The target was an ABM domain-containing protein from Corynebacterium, possibly a single domain of it. Its site combined a helical stretch, neighbouring strands and acidic loops.

Target sequence: MILINVQFHVKPEYADTFLDEINWYTEACNAEPGCIDFKWYRDPEDSQRFLLLESYADGKDVEHVQGEHFKRACDEFPKYLVETPDIINVHIDGRTGWDKMGEFAVD

Starting binder, a 79-residue minibinder: SMLERRLRQLIEQGERLLEEHELEEEDAKDVEIIVEFKKDYLEKAAQGKAANMYQIKNVAANSAPYLERLLDRIEEELQ

Computed backbone of the complex, before any changes:
């Protein structure tokens, strides 16, 4: 599995509309057959900061970055951003999904 | 770099298999897609156009184990 985290710092004038304005990208990424996760989280202490949690099946991150929606995002996203996002990409060999945290089991 | 050398080796292996054999349609498509992506990355890197493109660089690096396993399985099946 490929696991990716991206930290976004959005301009104050776009902070409340960003997720709505880029929903076309969120929907397109979630529609990819190889996409396991593509989820936005907003920092509860800074309304301009967002985490993007992404994950893909092995080899499917190639198809993700070759998509027309990724190319469009490369052109359109910088106008929303204060700075270039921080990113970490990790290949996790043998993993195909999330585990359940049994220490916090909910019935 | 070590990454670039590994990518070139995998590209050469994949292109050789595509050229010298008639692969199953899905295998040929998978090999072509990933090989073409890695070639495009190496071309951009050689032109200095990949500086700080960490998403594309990491995709090129992180998909190499998948391509290696795919090529090894295909070669085994051709024996």
């Amino acid at each position: 599995m490929i696991l990716i985290n991206v930290q976004f710092h959005v301009k104050p004038e776009y902070a409340d509309t960003f997720l709505d304005e880029i929903n076309w990208y969120t929907e397109a990424c979630n529609a990819e057959p190889g996409c396991i996760d593509f989820k936005w989280y907003r920092d509860p202490e800074d309304s301009q900061r967002f985490l993007l949690l992404e994950s893909y099946a092995d080899g499917k991150d190639v198809e993700h970055v070759q998509g027309e929606h990724f190319k469009r995002a490369c052109d359109e996203f910088p106008k929303y951003l204060v700075e270039t996002p921080d990113i970490i990409n990790v290949h996790i060999d043998g993993r195909t999904g999330w585990d359940k945290m049994g220490e916090f089991a909910v019935d | 770099s070590m990454l670039e050398r590994r990518l070139r080796q995998l590209i050469e292996q994949g292109e050789r298999l595509l050229e010298e054999h008639e692969l199953e349609e899905e295998d040929a498509k998978d090999v072509e897609i990933i090989v073409e992506f890695k070639k495009d990355y190496l071309e951009k890197a050689a032109q200095g156009k990949a500086a700080n493109m960490y998403q594309i660089k990491n995709v090129a690096a992180n998909s190499a184990p998948y391509l290696e396993r795919l090529l090894d399985r295909i070669e085994e099946e051709l024996q």

At the start, binder Phe37 on helix 2 and Ile56 and Val59 on helix 3 covered a hydrophobic patch formed by target Val62, Val65 and Phe70. Helix 3 also reached target strand residues Ile87, Asn89 and His91, and loop residues Asp58, Gly59 and Asp93.

All structures here were predicted, and every verdict on binding was computed from their interfaces rather than measured. Each round modified the baseline, meaning the best design up to that point.

## Round 1

I33V+I34V+Q55I shortened two helix 2 isoleucines that grazed the target near Val62. It also replaced binder Gln55, which lay against target Val65, Phe70 and Ile87 and hydrogen-bonded to Asn89. The variant was less likely to bind, by the model, and was dropped. No reliable placement emerged. Isoleucine cannot make glutamine's side-chain hydrogen bond, a possible cause, though the substitutions were not tested separately.

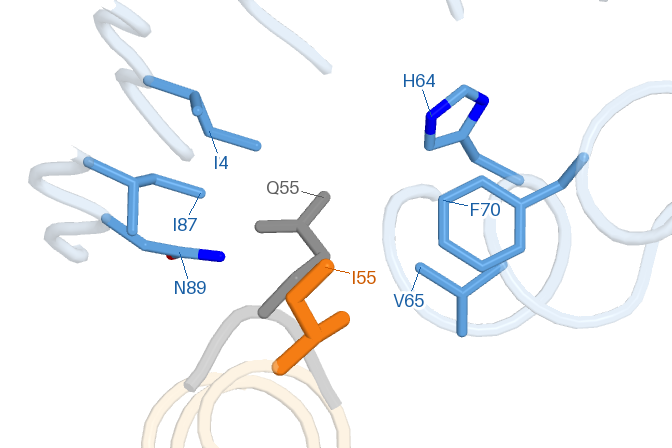
Q55I near target Val65, Phe70, Ile87 and Asn89, with the old side chain gray, the new one orange and target residues blue. Throughout, dashed lines are the polar contacts of just the one model drawn; the text follows the consensus of the predictions, so the two can differ.

## Round 2

V59T put a hydroxyl on helix 3, where binder Val59 touched target Asp61, Val62 and Val65. The modelled interaction got stronger, and this became the baseline. Thr59 kept the same neighbours, so the contacts alone did not explain the gain. Threonine is shaped like valine but more polar, which may suit the border between a hydrophobic patch and an aspartate.

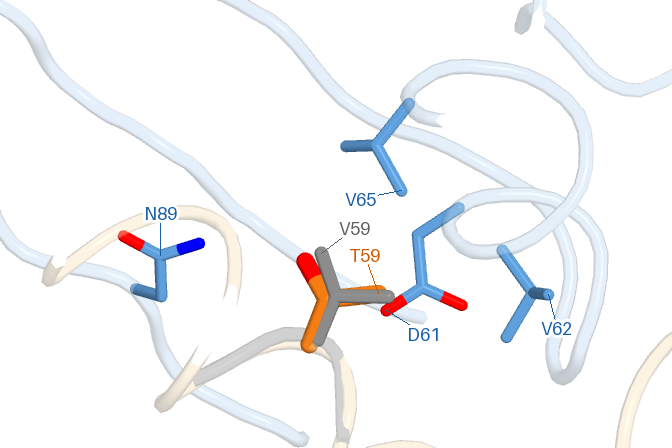
V59T beside target Asp61, Val62 and Val65.

## Round 3

In I33T+K38F+N58R, binder Ile33 had skimmed the target helix, Lys38 had no regular partner, and Asn58 rested on target Asn89. The set was predicted to improve binding and was kept.

Arg58 hydrogen-bonded to the backbone of target Asn89, as did binder Tyr54, which also settled on Ile87. Binder Asp30 gained a salt bridge to target Lys60, while some packing on target Val65 and His91 disappeared. Thr33 and Phe38 added no contacts, so better anchoring of helix 3 to the strand was a plausible explanation.

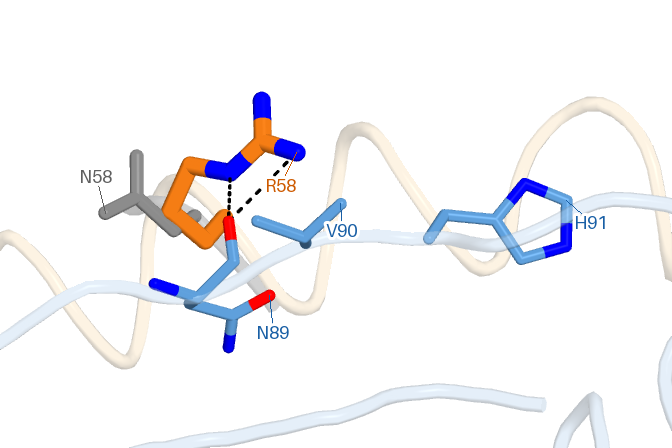
N58R next to target Asn89, Val90 and His91.

## Round 4

K44L+Y54S changed binder Lys44, which had no lasting target contact, and Tyr54, which lay over target Ile87 and Asn89 and bonded to the latter's backbone. The result was expected to be a weaker binder, so the baseline stood. Ser54 hardly reached Ile87, and binder Gln55 lost its hydrogen bond to Asn89. Serine was probably too short to stand in for tyrosine.

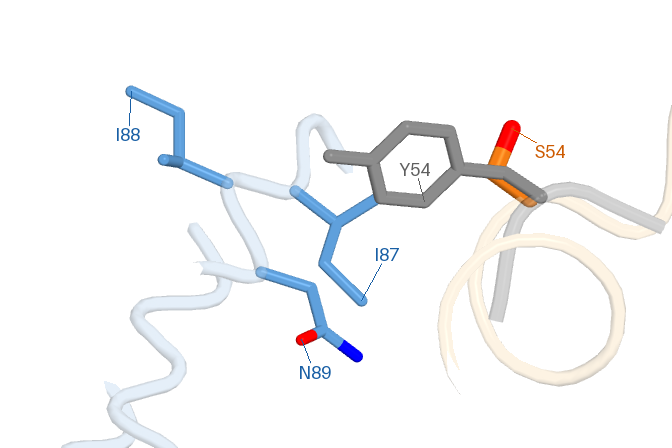
Y54S with target Ile87, Ile88 and Asn89.

## Round 5

F37H exchanged the helix 2 ring that covered target Val62, Val65 and Gln66. It was predicted to impair binding and was discarded. His37 gained a hydrogen bond to Gln66, but both it and binder Ile56 lost touch with Val65. The new polar bond apparently did not repay the lost hydrophobic packing.

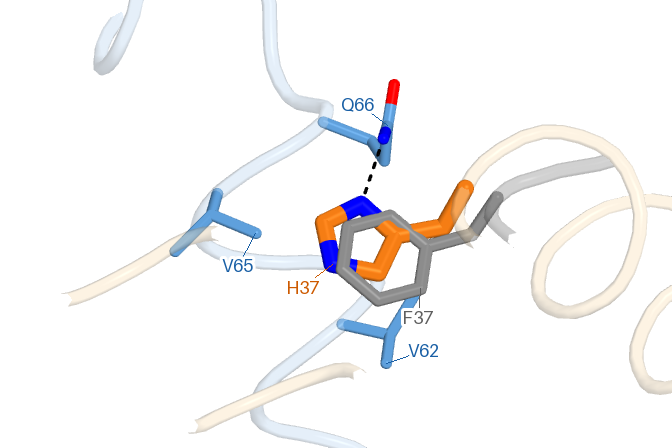
F37H facing target Val62, Val65 and Gln66.

## Round 6

K29H+D30E altered neighbours on helix 2. Binder Lys29 had no steady partner, while Asp30 formed a salt bridge with target Lys60 but sat near the like-charged Glu63. The pair was predicted to boost binding and was carried forward. His29 stayed out of contact, and Glu30 only brushed Lys60, no longer close to Glu63. Relief of repulsion may have outweighed the lost salt bridge.

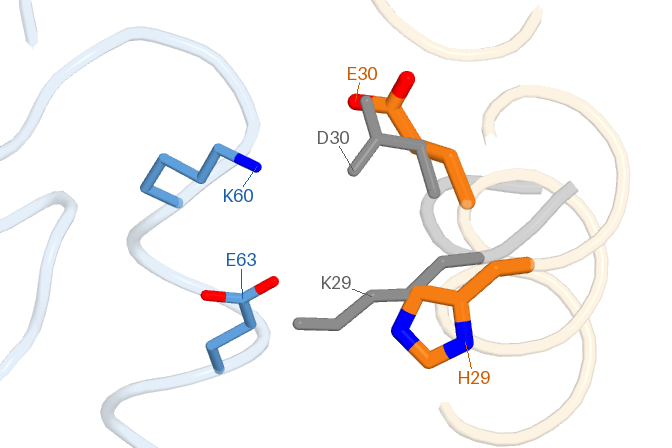
D30E and K29H with target Lys60 and Glu63.

## Round 7

Y54S+R69K replaced the binder tyrosine on target Ile87 and Asn89, along with helix 3's Arg69, by then only lightly touching target Asp58. The modelled interaction got far weaker, and neither substitution was kept. Ser54 made only glancing contact, and Lys69 nothing consistent. Binder Gln55 and Arg58 lost their hydrogen bonds to Asn89, and Thr59 slipped off target Val65. As in round 4, the tyrosine seemed to support its neighbours' contacts.

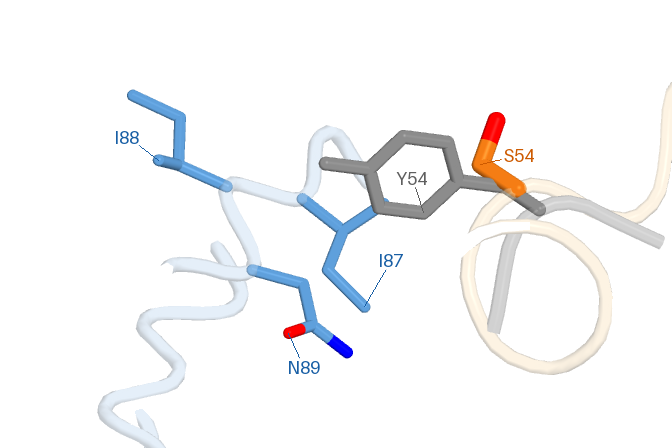
Y54S opposite target Ile87, Ile88 and Asn89.

## Round 8

F37H+R58K+R69K changed the binder's ring on the target valines, its Arg58 link to the Asn89 backbone, and its faint contact with target Asp58. By the model, this design was less likely to bind, and it was set aside. His37 again traded Val65 for a bond to target Gln66, Lys58 lacked the backbone bond, and Lys69 found no partner. Binder Asn62 also let go of target Ile2 and Asp61. These losses probably outweighed a new bond from binder Asp40 to Gln66.

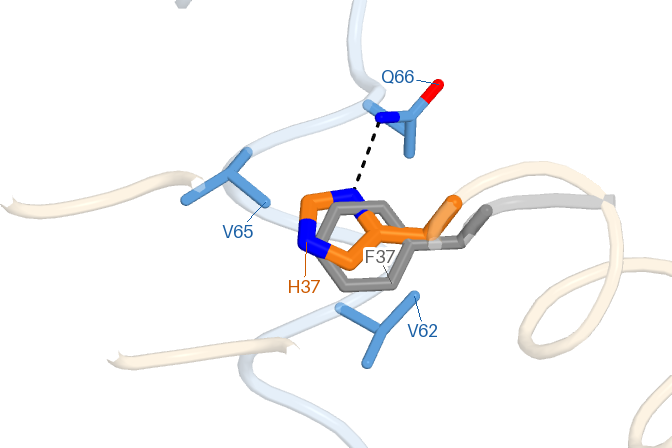
F37H near target Val62, Val65 and Gln66.

## Round 9

Y54M+Y66H replaced two helix 3 tyrosines: Tyr54 on target Ile87 and Asn89, and Tyr66 on the target loop at Asp58 and Gly59. The variant was expected to be a much weaker binder and was rejected. The model could not settle on a bound arrangement. Losing broad rings that lie well against strands and loops might explain this, but either substitution could have been responsible.

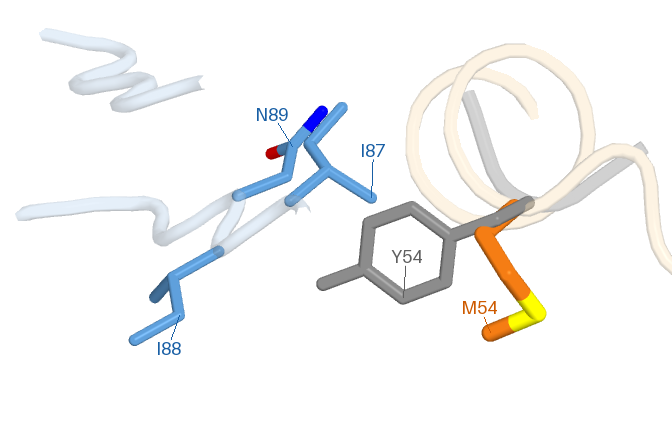
Y54M beside target Ile87, Ile88 and Asn89.

## Round 10

Y54F+I56V+Y66L changed the same tyrosines and shortened binder Ile56, which touched target Val65. It was predicted to diminish binding sharply, leaving the baseline in place. The pose was again too uncertain to read. Phenylalanine lacks the hydroxyl, valine has less reach and leucine has no ring, so several losses may have accumulated.

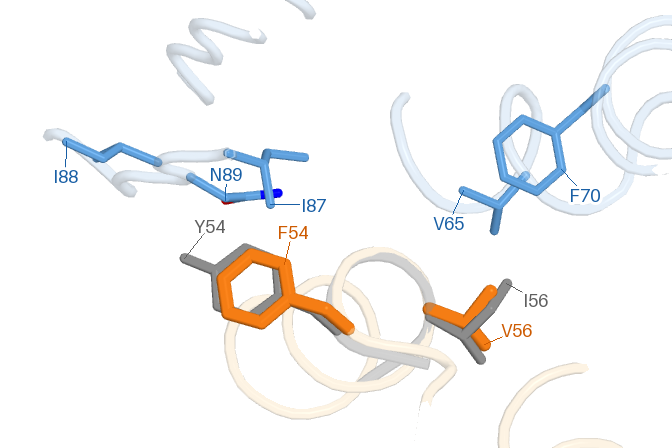
Y54F and I56V with target Val65, Phe70, Ile87 and Asn89.

## Round 11

A61I+P65R involved two helix 3 residues with no persistent target contact in the baseline. The design was more likely to bind, by the model, and became the baseline. Arg65 and binder Arg69 both formed salt bridges with target Asp93, and binder Tyr54 extended onto target Ile88; Ile61 remained unengaged. Charge pairing probably helped, and removing a proline may also have steadied the helix.

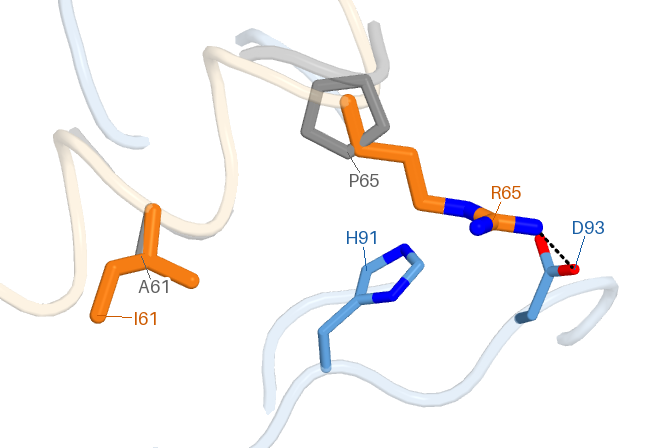
P65R and A61I with target His91 and Asp93.

## Round 12

E30V+F37V+R58L put aliphatic side chains where the binder had grazed target Lys60, covered Val62, Val65 and Gln66, and bonded to the Asn89 backbone, respectively. This was predicted to impair binding severely and was not adopted. No trustworthy complex was obtained. Valine probably covered too little of the patch, and leucine's side chain cannot hydrogen-bond.

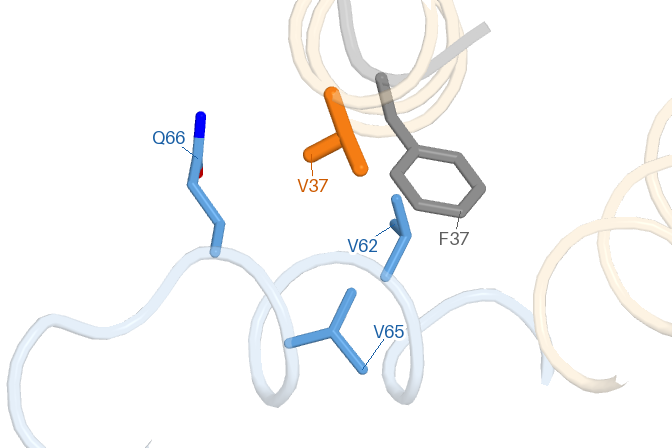
F37V facing target Val62, Val65 and Gln66.

## Round 13

V31I enlarged a helix 2 residue that had no regular target contact. Predicted binding was essentially unchanged, and the baseline retained Val31. Ile31 also stayed off the target, which fitted the neutral result, although binder Arg65 picked up contact with target His91.

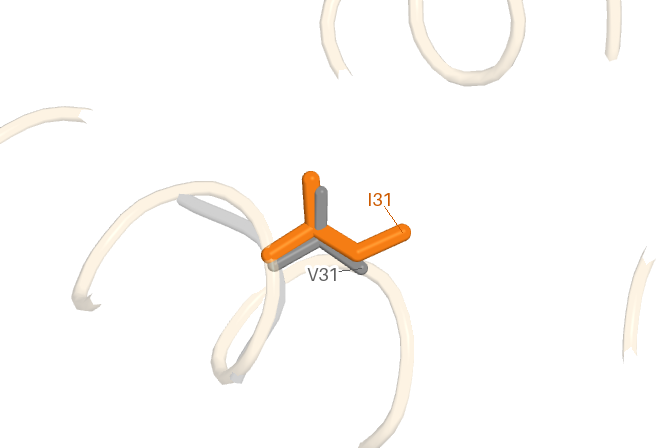
V31I, with no target residue near enough to draw.

## Round 14

Q55I+Y66H replaced binder Gln55, which touched target Phe70 and Ile87 and bonded to Asn89, and Tyr66, which lay on target Asp58 and Gly59. The modelled interaction became much weaker, and the pair was dropped. His66 kept the loop contacts, whereas Ile55 sat on target Val65 and Phe70 without engaging the strand. The links from binder Tyr54 to target Ile88 and binder Asn62 to target Asp61 also vanished. Losing the amide was a likely cause, though His66 could have contributed.

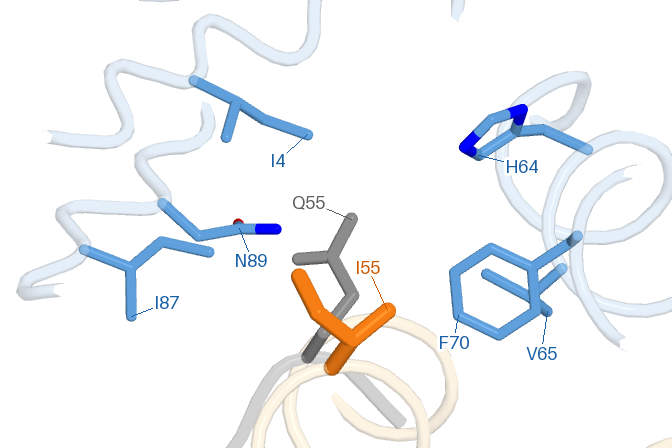
Q55I among target Val65, Phe70, Ile87 and Asn89.

## Round 15

F37L+Y54F+R58Q altered the binder's ring on the target valines and the tyrosine and arginine bonded to the backbone of target Asn89. Expected to be a far weaker binder, the variant was discarded. Leu37 missed target Val65 and Phe54 missed target Ile88, while Phe54 and Gln58 touched Asn89 without bonding to it. Similar side chains apparently could not supply the same reach and hydrogen bonds.

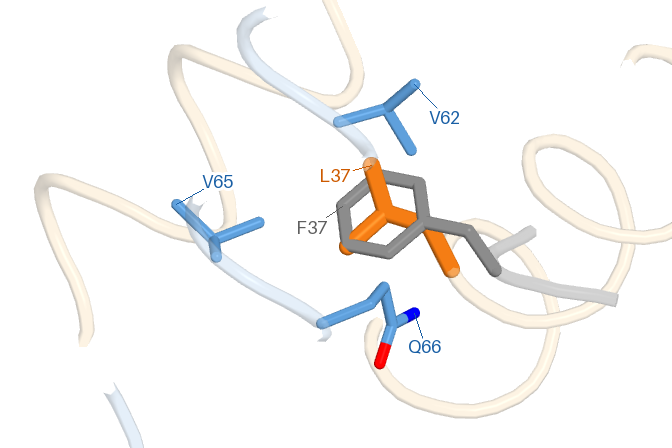
F37L beside target Val62, Val65 and Gln66.

## Round 16

R5E+L7I+Q9R changed helix 1 residues, none in steady contact with the target. The set was predicted to improve binding and was kept. The new residues were equally uninvolved, so contacts did not explain the result. Glu5 and Arg9, a turn apart, might have stabilized their own helix.

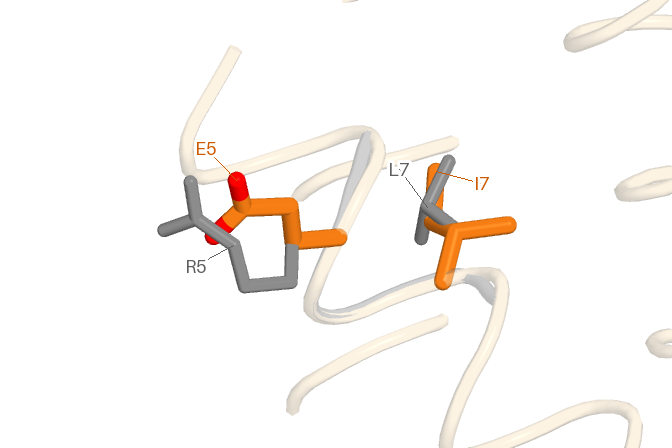
R5E and L7I, with no target residue near enough to draw.

## The resulting design

The round 16 design was the best overall, with a confidently modelled interface, and was expected to be a far stronger binder than the start. It carried R5E+L7I+Q9R+K29H+D30E+I33T+K38F+N58R+V59T+A61I+P65R.

Final sequence: SMLEERIRRLIEQGERLLEEHELEEEDAHEVETIVEFFKDYLEKAAQGKAANMYQIKRTAINSARYLERLLDRIEEELQ

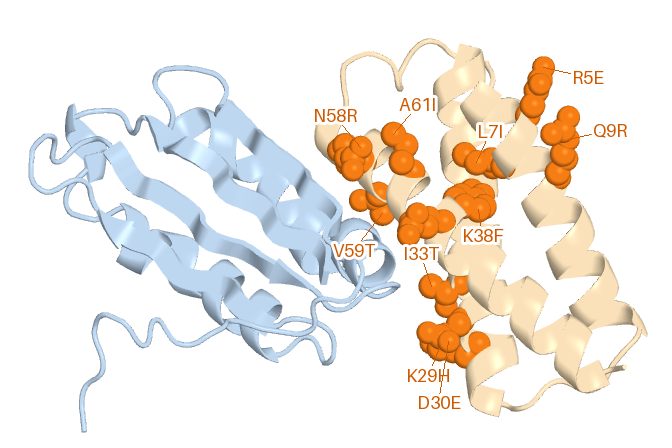
The final complex, with the target pale blue, the binder pale orange and side chains that differ from the start as orange spheres.

## What the target wants

On the target helix, the predictions favored a large nonpolar ring at binder position 37, covering Val62 and Val65, with binder Ile56 alongside and a small polar Thr59 beside target Asp61. On the strand, they favored side chains that both pack and hydrogen-bond: binder Tyr54, Gln55 and Arg58 all converged on target Asn89, joined by binder Asn62.

Near the loops, the favored design kept Tyr66 over target Asp58 and Gly59 and had arginines at 65 and 69, which ended up against target His91 and paired with Asp93, respectively. Many of these preferences were inferred from grouped substitutions.

The predictions argued against uncovering target Val65, giving up hydrogen bonds to Asn89, replacing either interface tyrosine and, more tentatively, placing an acid close to target Glu63.